A lysine on one of the target's strands sits amid the binding site, with glutamates and leucines for neighbors. The target is a DUF3006 domain-containing protein from Bacillales, and the binder is an antibody Fv. Every structure and binding outcome described here is predicted from models of the two together, and none is measured.

The target sequence is: MIRTGKYTVESIENDQVKLLSKEDETIAELLPVESFSFEIKEGDIVSVESNGSESGFEITLLETETNEMKSKVGDLLEKLKNKK

The starting binder is: VH: EVQLQESGPSLVKPSQTLSLTCSVTGDSVTRQSWSWIRKFPGNKLEYMGYIDYYEETAYHPSLKSRISITRDTSKNQYYLQLNSVTTEDTATYYCASQNRYVWGAGTTVTVSS VL: DIVLTQSPATLSVTPGDSVSLSCRASQSVNHFLHWYQQKSHESPRLLIKYAKTLQSGIPSRFSGSGSGTDFTLSINSVETEDFGMYFCQQDREALWTFGGGTKLEIK

The two are predicted to dock like this:
Amino acid sequence: MIRTGKYTVESIENDQVKLLSKEDETIAELLPVESFSFEIKEGDIVSVESNGSESGFEITLLETETNEMKSKVGDLLEKLKNKK
Amino acid sequence: EVQLQESGPSLVKPSQTLSLTCSVTGDSVTRQSWSWIRKFPGNKLEYMGYIDYYEETAYHPSLKSRISITRDTSKNQYYLQLNSVTTEDTATYYCASQNRYVWGAGTTVTVSS
Amino acid sequence: DIVLTQSPATLSVTPGDSVSLSCRASQSVNHFLHWYQQKSHESPRLLIKYAKTLQSGIPSRFSGSGSGTDFTLSINSVETEDFGMYFCQQDREALWTFGGGTKLEIK
């Protein structure tokens, strides 16, 4: 059973998605691509929440947080380019 | 397709800082998590730590006080810094892709006076 | 931390024998268990990913089984190029741990 919480998409390979928990221990989970109702990309930050059923969960893309984290990396790259 | 190559000194004196470079080709250093692993004489492997997609790091607890992993996106490289080395740090050091399980060729570092 | 215990430490066989190597985890790693081969003076080579998935370029005489805490690497009809060290590795947690290895050697 996958724990509720935030995850980073670590890798996508052979129709399997490896998620790393953003909480303590950085626990890995492996889910089929079919578990995602949206186009999943490496580096995405997602939320896993129970949908109220025994084994059910819903995965949503945390678009704002994903864009913020990707912007931080982009800003660092621009600073490095401006230095030389 | 991802290739990794370690570089750095083969001999370091006790109490000095060991600095190694991993040069990455076939992928951007910003697109994955990257790790350092070492193999001691006697074939024992030790995972040292990683730097992730967003430059966040995690380290083996026994090394936390003296290890640093960083990256340089402009050079497509990432680095290991290990402070205050002793002869017990003598090992072959590997860089590796955390999520592709691809290892570099390894570089042997001897810590000796 | 998750401790991986490999057994036996050394396995002496003749080419053509079939062998099984054991890796036991101190707590469940689900399917996050990988097998490597390492020959002298080479880097580790991934054989099996996620307990069972044979990697491209690895001979079909290699197979993996198990889940949770008990894992097995099987080699059907060992060939001379198969001698060397074998390691299991888990990444149920992002900080990997490794087993102590099994040395496969010629009898």
């Amino acid at each position: 059973m996958i724990r509720t919480g935030k995850y980073t998409v670590e890798s996508i390979e052979n129709d399997q998605v490896k998620l790393l928990s953003k909480e303590d221990e950085t626990i890995a989970e492996l889910l089929p691509v079919e578990s995602f109702s949206f186009e999943i990309k490496e580096g995405d930050i997602v939320s896993v929440e129970s949908n109220g059923s025994e084994s059910g969960f819903e995965i949503t893309l945390l678009e704002t947080e994903t864009n913020e984290m990707k912007s931080k990396v982009g800003d660092l790259l621009e600073k490095l380019k401006n230095k030389k | 397709e991802v290739q990794l190559q370690e570089s750095g000194p083969s001999l370091v004196k006790p109490s000095q800082t060991l600095s190694l470079t991993c040069s990455v080709t076939g992928d951007s250093v910003t697109r994955q998590s990257w790790s350092w692993i070492r193999k001691f004489p006697g074939n024992k492997l030790e995972y040292m730590g990683y730097i992730d997609y967003y430059e966040e790091t995690a380290y083996h607890p026994s090394l936390k006080s003296r290890i640093s992993i960083t990256r340089d996106t402009s050079k497509n490289q990432y680095y290991l810094q290990l402070n205050s080395v002793t002869t017990e740090d003598t090992a072959t050091y590997y860089c590796a892709s955390q999520n592709r399980y691809v290892w570099g060729a390894g570089t042997t570092v001897t810590v000796s006076s | 931390d998750i401790v991986l215990t490999q057994s036996p430490a050394t396995l002496s066989v003749t080419p053509g024998d079939s062998v099984s190597l054991s890796c036991r985890a101190s707590q469940s790693v689900n399917h996050f268990l990988h097998w490597y081969q390492q020959k002298s003076h080479e880097s580790p080579r991934l054989l099996i990913k996620y307990a069972k998935t044979l990697q491209s370029g690895i001979p079909s005489r290699f197979s993996g089984s198990g889940s949770g805490t008990d894992f097995t690497l099987s080699i059907n009809s060992v060939e001379t190029e198969d001698f060397g060290m074998y390691f299991c590795q888990q990444d149920r947690e992002a900080l990997w741990t490794f087993g102590g290895g099994t040395k496969l050697e010629i009898k």

Binder residues are labeled heavy or light and numbered sequentially along each chain; all other residues are the target's. At the start, the lysine, K18, meets light D91, light F32 and heavy Y101. Each round alters the best design so far, called the baseline.

Round 1 swaps Y to G at heavy position 54, in CDR-H2. The tyrosine hydrogen-bonds to the G43 backbone and rests against the helix residues M69, K70 and V73. The predicted verdict on binding is strongly unfavorable. No reliable pose emerges, but glycine presumably leaves the helix uncovered and loosens the loop.

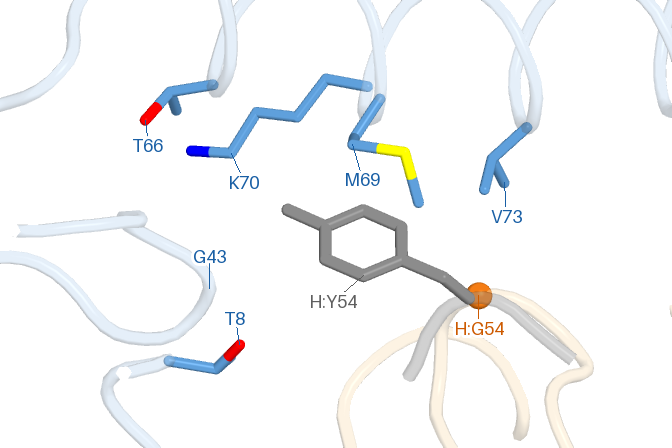
Heavy Y54 (gray) to G (orange) is laid onto the earlier pose, with target G43, M69, K70 and V73 in blue. The close-ups each come from a single predicted structure, whose polar contacts are dashed; the text follows the consensus of the predictions, so the two can differ.

Round 2 pairs S to A at heavy position 33, in CDR-H1, with Y to K at light position 50, in CDR-L2. The serine hydrogen-bonds to E10, and the tyrosine lies against target L30. In predicted binding, the variant falls far short of the baseline. Its placement is uncertain. Lysine may be a poor partner for leucine, though either swap could be responsible.

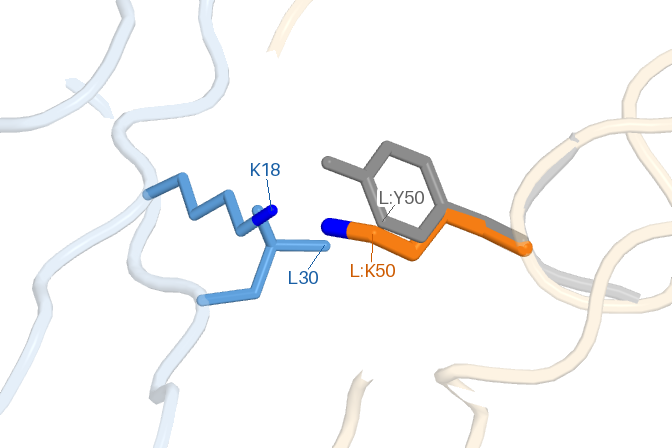
Light Y50 to K is overlaid on the earlier pose near target K18 and L30.

Round 3 swaps Y to Q at light position 50 and R to Q at light position 92. The tyrosine touches target L30, while the arginine, in CDR-L3, bonds to the A28 backbone and forms a salt bridge with E29. This variant is predicted to lose much of its affinity. It has no dependable pose; giving up an aromatic surface and a charge pair together is a plausible cause.

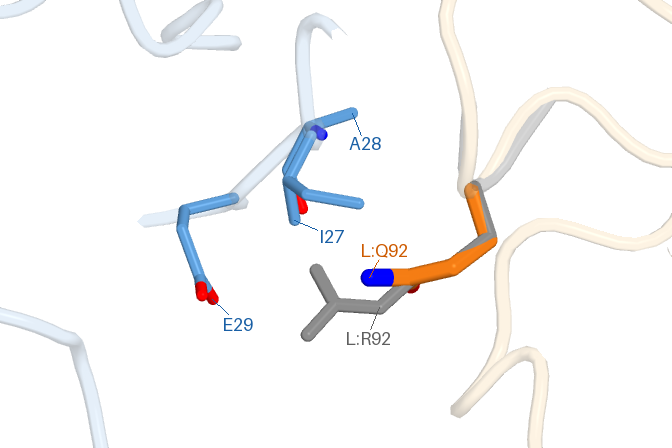
Light R92 to Q is placed on the earlier pose beside target I27, A28 and E29.

Round 4 swaps D to W at light position 91, whose carboxylate pairs with K18. For binding, the swap is computed to be highly detrimental. The model cannot place the variant with confidence. A bulky, neutral indole probably crowds the lysine while depriving it of a countercharge.

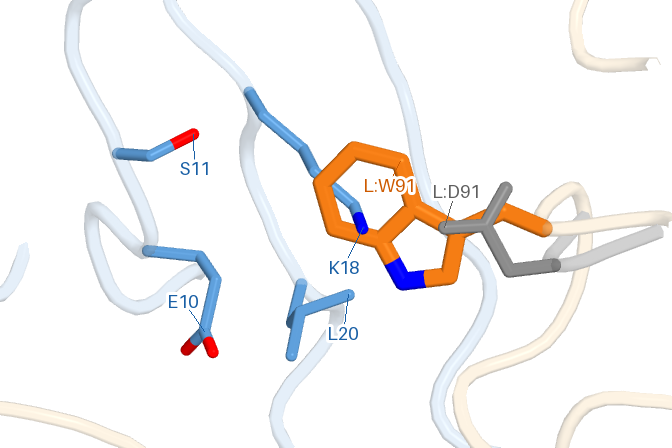
Light D91 to W is superimposed on the earlier pose among target E10, S11, K18 and L20.

Round 5 makes two heavy-chain swaps, E to D at position 55 and N to M at position 99. The glutamate only grazes L76, whereas the asparagine, in CDR-H3, bonds to the E10 backbone and touches E10 and S11. From what the model says, the pair likely diminishes binding. The new contacts are unclear, but methionine lacks the amide that may suit this polar spot.

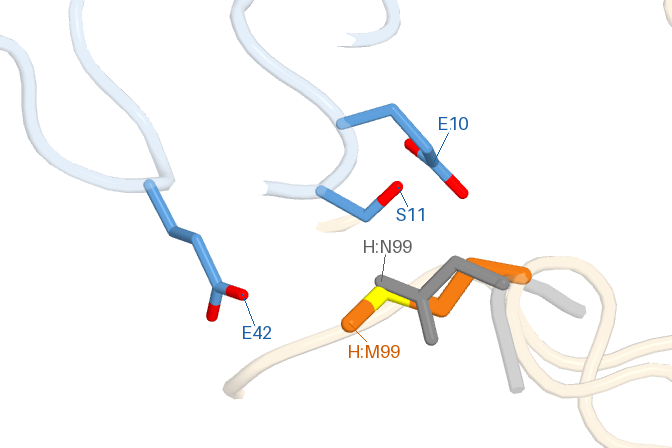
Heavy N99 to M is shown with target E10, S11 and E42.

Round 6 combines R to K at heavy position 100 with A to L at light position 94. The arginine forms a salt bridge with E42, and the alanine sits against T26, bonded backbone to backbone. Were the binder to take on both, the expected result would be a large loss of binding. No trustworthy pose separates the possible causes: lysine has a shorter reach, and leucine may not fit where the backbones meet.

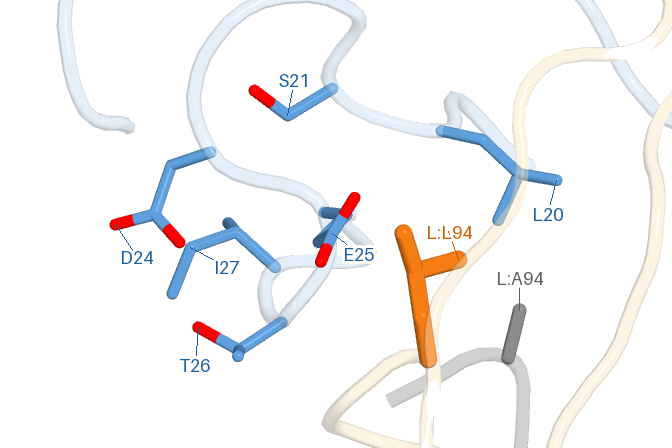
Light A94 to L appears beside target L20, E25, T26 and I27.

Round 7 swaps Y to F at heavy position 54 and A to R at light position 94. The tyrosine spans G43 and the helix, and the alanine adjoins T26. For this pair, the computed binding verdict is very unfavorable. The geometry is unresolved, so the missing hydroxyl and the added bulk and charge all remain suspects.

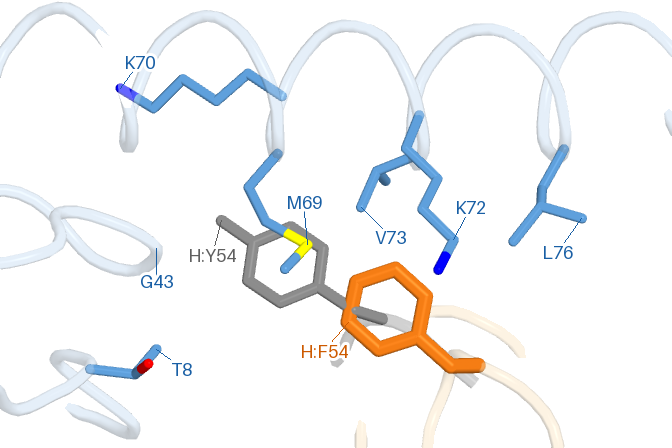
Heavy Y54 to F is drawn with target G43, M69, K70 and V73.

Round 8 swaps Y to F at heavy position 53, a CDR-H2 residue that leans on G43. The variant's modeled binding outperforms the baseline. The phenylalanine keeps that contact and also reaches T8, E10 and E42. Without a hydroxyl to accommodate, the ring probably settles more closely against the target. This design becomes the baseline.

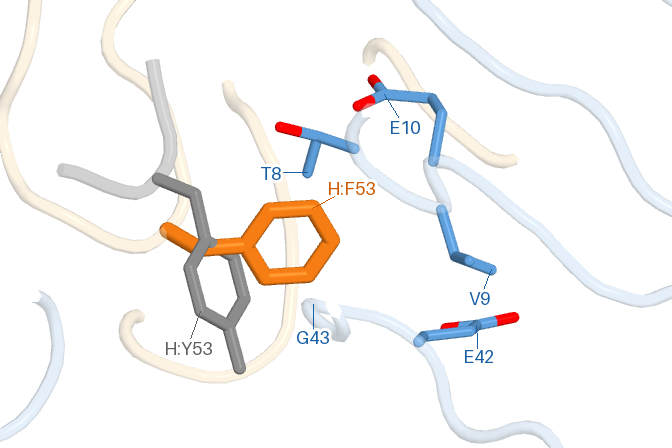
Heavy Y53 to F is seen among target T8, E10, E42 and G43.

Round 9 swaps R to Y at light position 92 and E to D at light position 93. The arginine engages A28 and E29, and the glutamate touches I27. The variant is expected to lose affinity sharply. The tyrosine retains the main-chain bond to A28 and meets I27, and the aspartate hydrogen-bonds to T26. These contacts may be poor compensation for the lost E29 salt bridge and reduced bonding to A28.

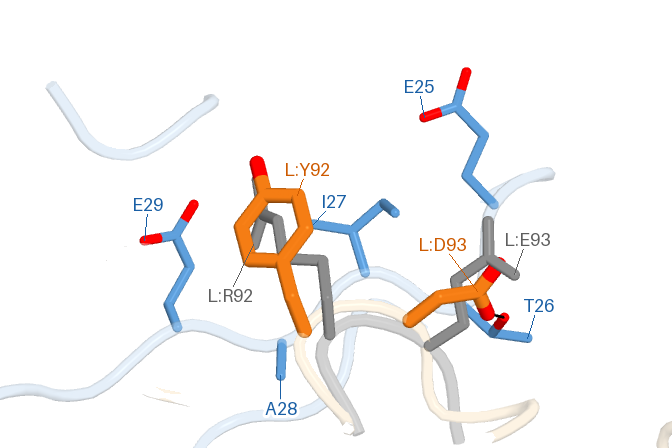
Light R92 to Y and light E93 to D lie along target E25 through E29.

Round 10 swaps F to Y at light position 32, in CDR-L1, where the ring nestles among target K18, A28, E29 and L30. For binding, the added hydroxyl is predicted to be severely detrimental. No clear pose results, but this niche may lack the room or the hydrogen-bond partner that a hydroxyl needs.

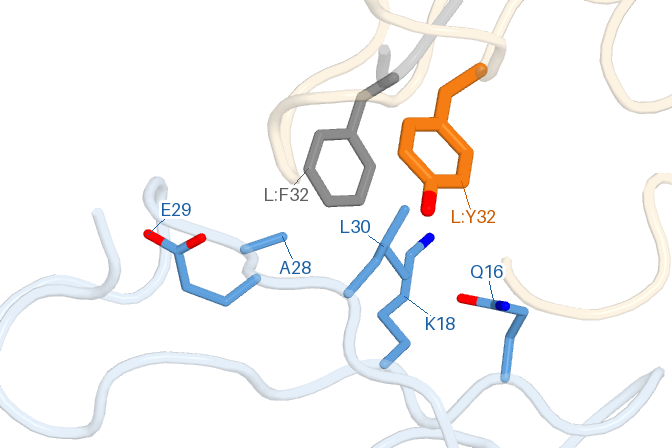
Light F32 to Y is shown amid target Q16, K18, A28, E29 and L30.

Round 11 joins Y to F at heavy position 54 with D to H at light position 91. The tyrosine contacts G43 and the helix, and the aspartate pairs with K18. According to the model, the swaps likely diminish binding greatly. The arrangement is uncertain, though the chemistry suggests that both the G43 hydrogen bond and the K18 salt bridge are forfeited.

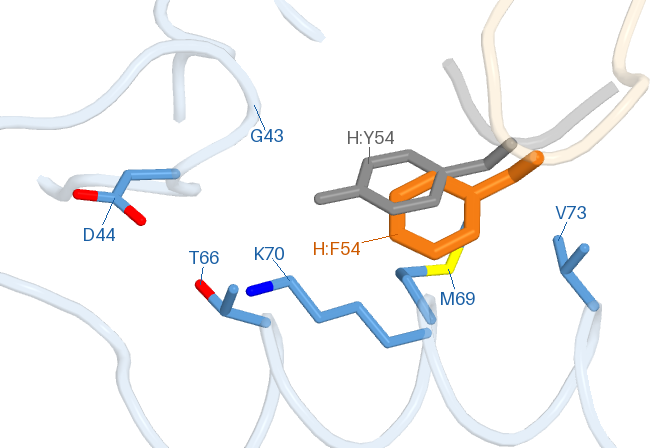
Heavy Y54 to F is laid onto the earlier pose near target G43, M69, K70 and V73.

Round 12 swaps F back to Y at heavy position 53 and H to F at light position 31. The phenylalanine touches T8, E10, E42 and G43, while the histidine has no lasting contact. Adopting both would bring a predicted loss of binding. Light F31 reaches target L30, but heavy Y53 retreats to G43 alone. Given round 8, the restored hydroxyl is the likelier cause.

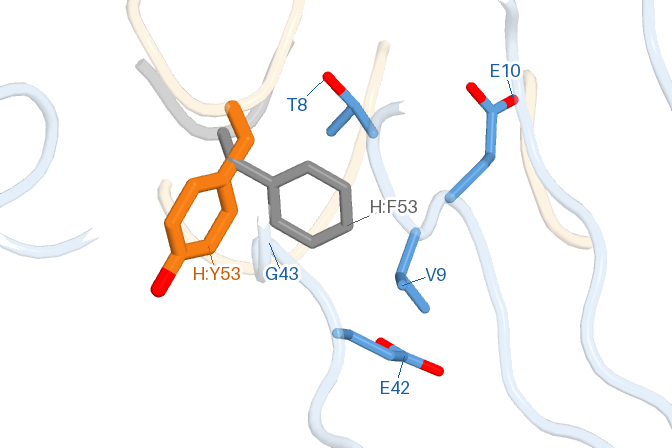
Heavy F53 to Y appears with target T8, E10, E42 and G43.

Round 13 swaps F to W at heavy position 53 and R to N at light position 92. The ring covers the patch around E10 and G43, and the arginine holds A28 and E29. The modeled verdict on binding is heavily unfavorable. With no convincing pose, an oversized ring and a missing positive charge are both plausible explanations.

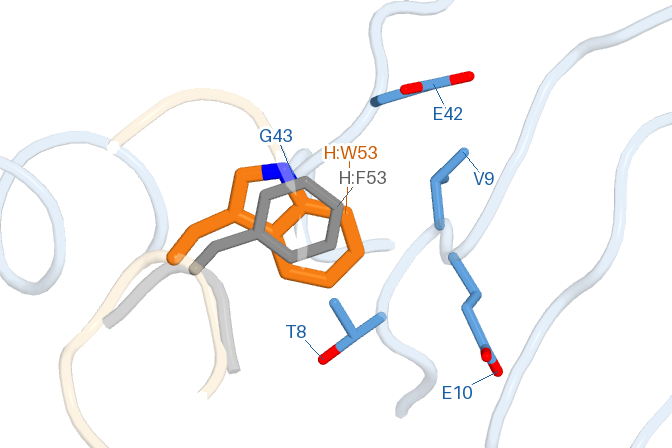
Heavy F53 to W is drawn against target T8, E10, E42 and G43.

Round 14 swaps S to F at heavy position 33 and N to K at light position 30. The serine hydrogen-bonds to E10, and the asparagine, in CDR-L1, has no regular partner. In predicted binding, the variant surpasses the baseline. The ring lies against E10 and L20, and the lysine forms a salt bridge with E29. Elsewhere, heavy E56 meets M69 and heavy N99 stops packing against E10. Nonpolar burial, charge pairing or both could account for the gain, and both swaps are carried forward.

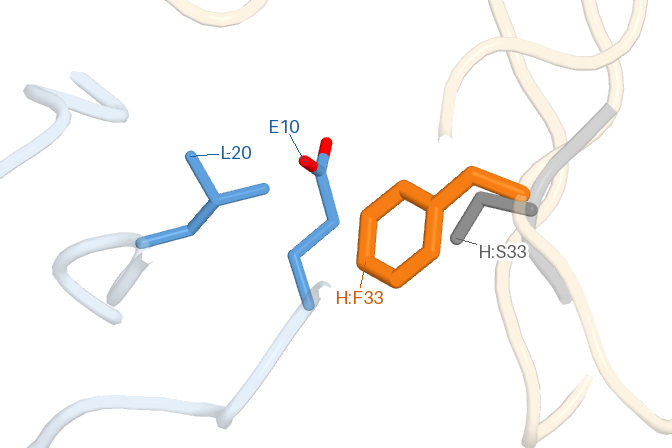
Heavy S33 to F is shown beside target E10 and L20.

Round 15 swaps K to L at light position 30, replacing that partner of E29. The variant is predicted to keep roughly the same affinity. Leucine makes no persistent contact, so the salt bridge seems to be worth little, perhaps because water competes for it. This points to heavy F33 as the likelier source of the previous gain. The baseline retains the lysine.

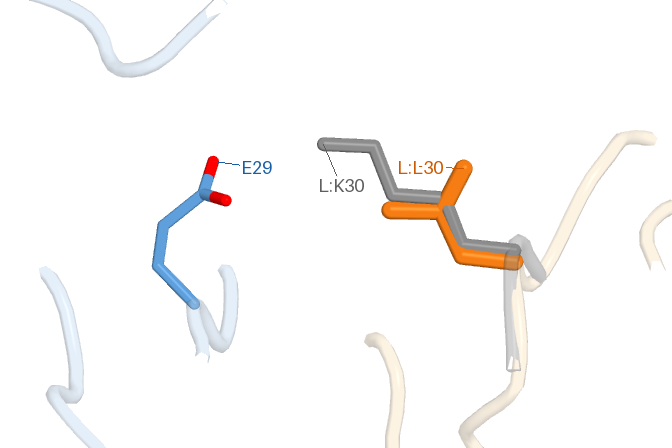
Light K30 to L is drawn with target E29.

Round 16 swaps A to G at heavy position 58 and E to R at light position 93. The alanine makes no consistent contact, while the glutamate touches I27 and sits near the like-charged E25. For binding, the combination is computed to be beneficial. The arginine forms a salt bridge with E25, bonds to its backbone and lies along T26 and I27. Heavy N99 regains its E10 packing and bonds to E42, light A94 adds bonding to T26 but leaves L20, and heavy E56 leaves M69. Turning repulsion into attraction is the likely reason, although the glycine's share is unknown. Both swaps enter the baseline.

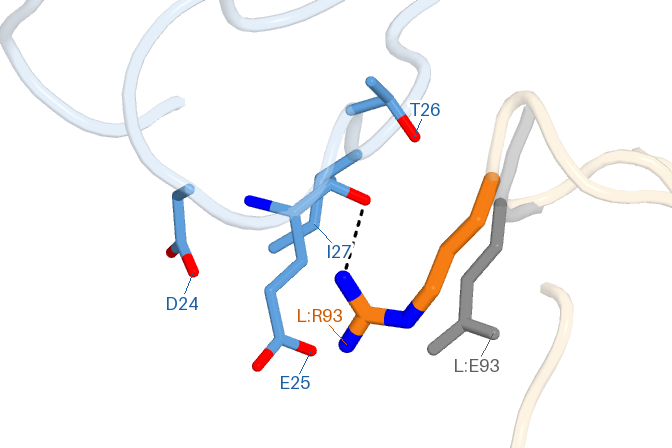
Light E93 to R appears alongside target D24, E25, T26 and I27.

Round 17 swaps F to W at light position 32, the ring surrounded by target K18, A28, E29 and L30. The model indicates that this likely weakens binding by a wide margin. Tryptophan touches the same residues, but heavy N99 loses its hydrogen bond to E42, and light R93 its bond to the E25 backbone. The larger ring may nudge the whole binder out of position, and it is not kept.

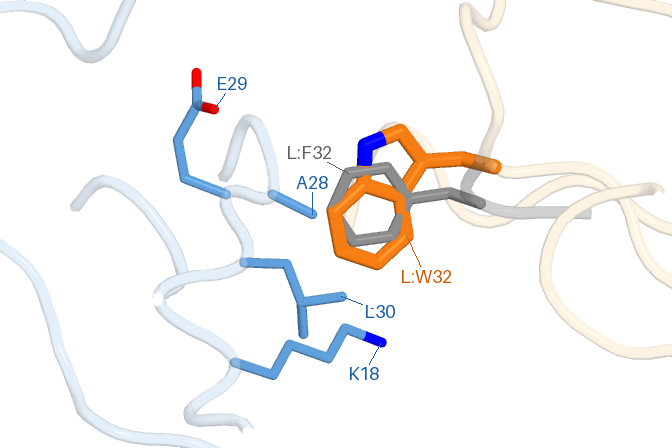
Light F32 to W is seen among target K18, A28, E29 and L30.

The best design is the baseline from round 16: VH: EVQLQESGPSLVKPSQTLSLTCSVTGDSVTRQFWSWIRKFPGNKLEYMGYIDFYEETGYHPSLKSRISITRDTSKNQYYLQLNSVTTEDTATYYCASQNRYVWGAGTTVTVSS VL: DIVLTQSPATLSVTPGDSVSLSCRASQSVKHFLHWYQQKSHESPRLLIKYAKTLQSGIPSRFSGSGSGTDFTLSINSVETEDFGMYFCQQDRRALWTFGGGTKLEIK

It carries heavy F33, F53 and G58 together with light K30 and R93. It is predicted to bind far better than the starting design, with moderate confidence in the modeled interface.

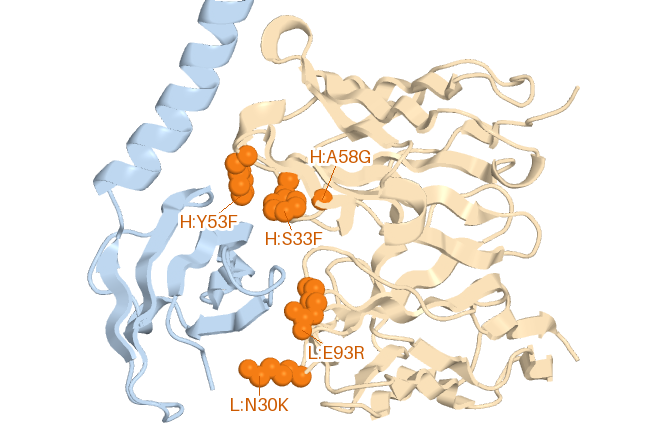
The whole final complex shows the target in pale blue and the binder in pale orange, with side chains that differ from the start as orange spheres.

Against this target, the predictions favor closely fitted aromatic rings among complementary charges. Around K18, they favor aspartate at light 91 and phenylalanine at light 32. At heavy 53 they prefer phenylalanine, and at heavy 54 a tyrosine that spans G43 and the helix. Single swaps support each of these choices.

Paired swaps give less direct support for phenylalanine at heavy 33 over L20, tyrosine at light 50 against target L30, asparagine at heavy 99 and a small residue at light 94. They also favor arginines facing the target's glutamates: light 92 toward E29, light 93 toward E25 and heavy 100 toward E42. Light 30 accepts lysine or leucine about equally. Heavy Y101 at K18 and light K49 at E13 remain in the interface but are untested.

The predictions argue against adding a hydroxyl or bulk at light 32, restoring the hydroxyl at heavy 53, stripping the side chain from heavy 54 or replacing the acidic partner of K18, and probably against leaving an acid beside E25.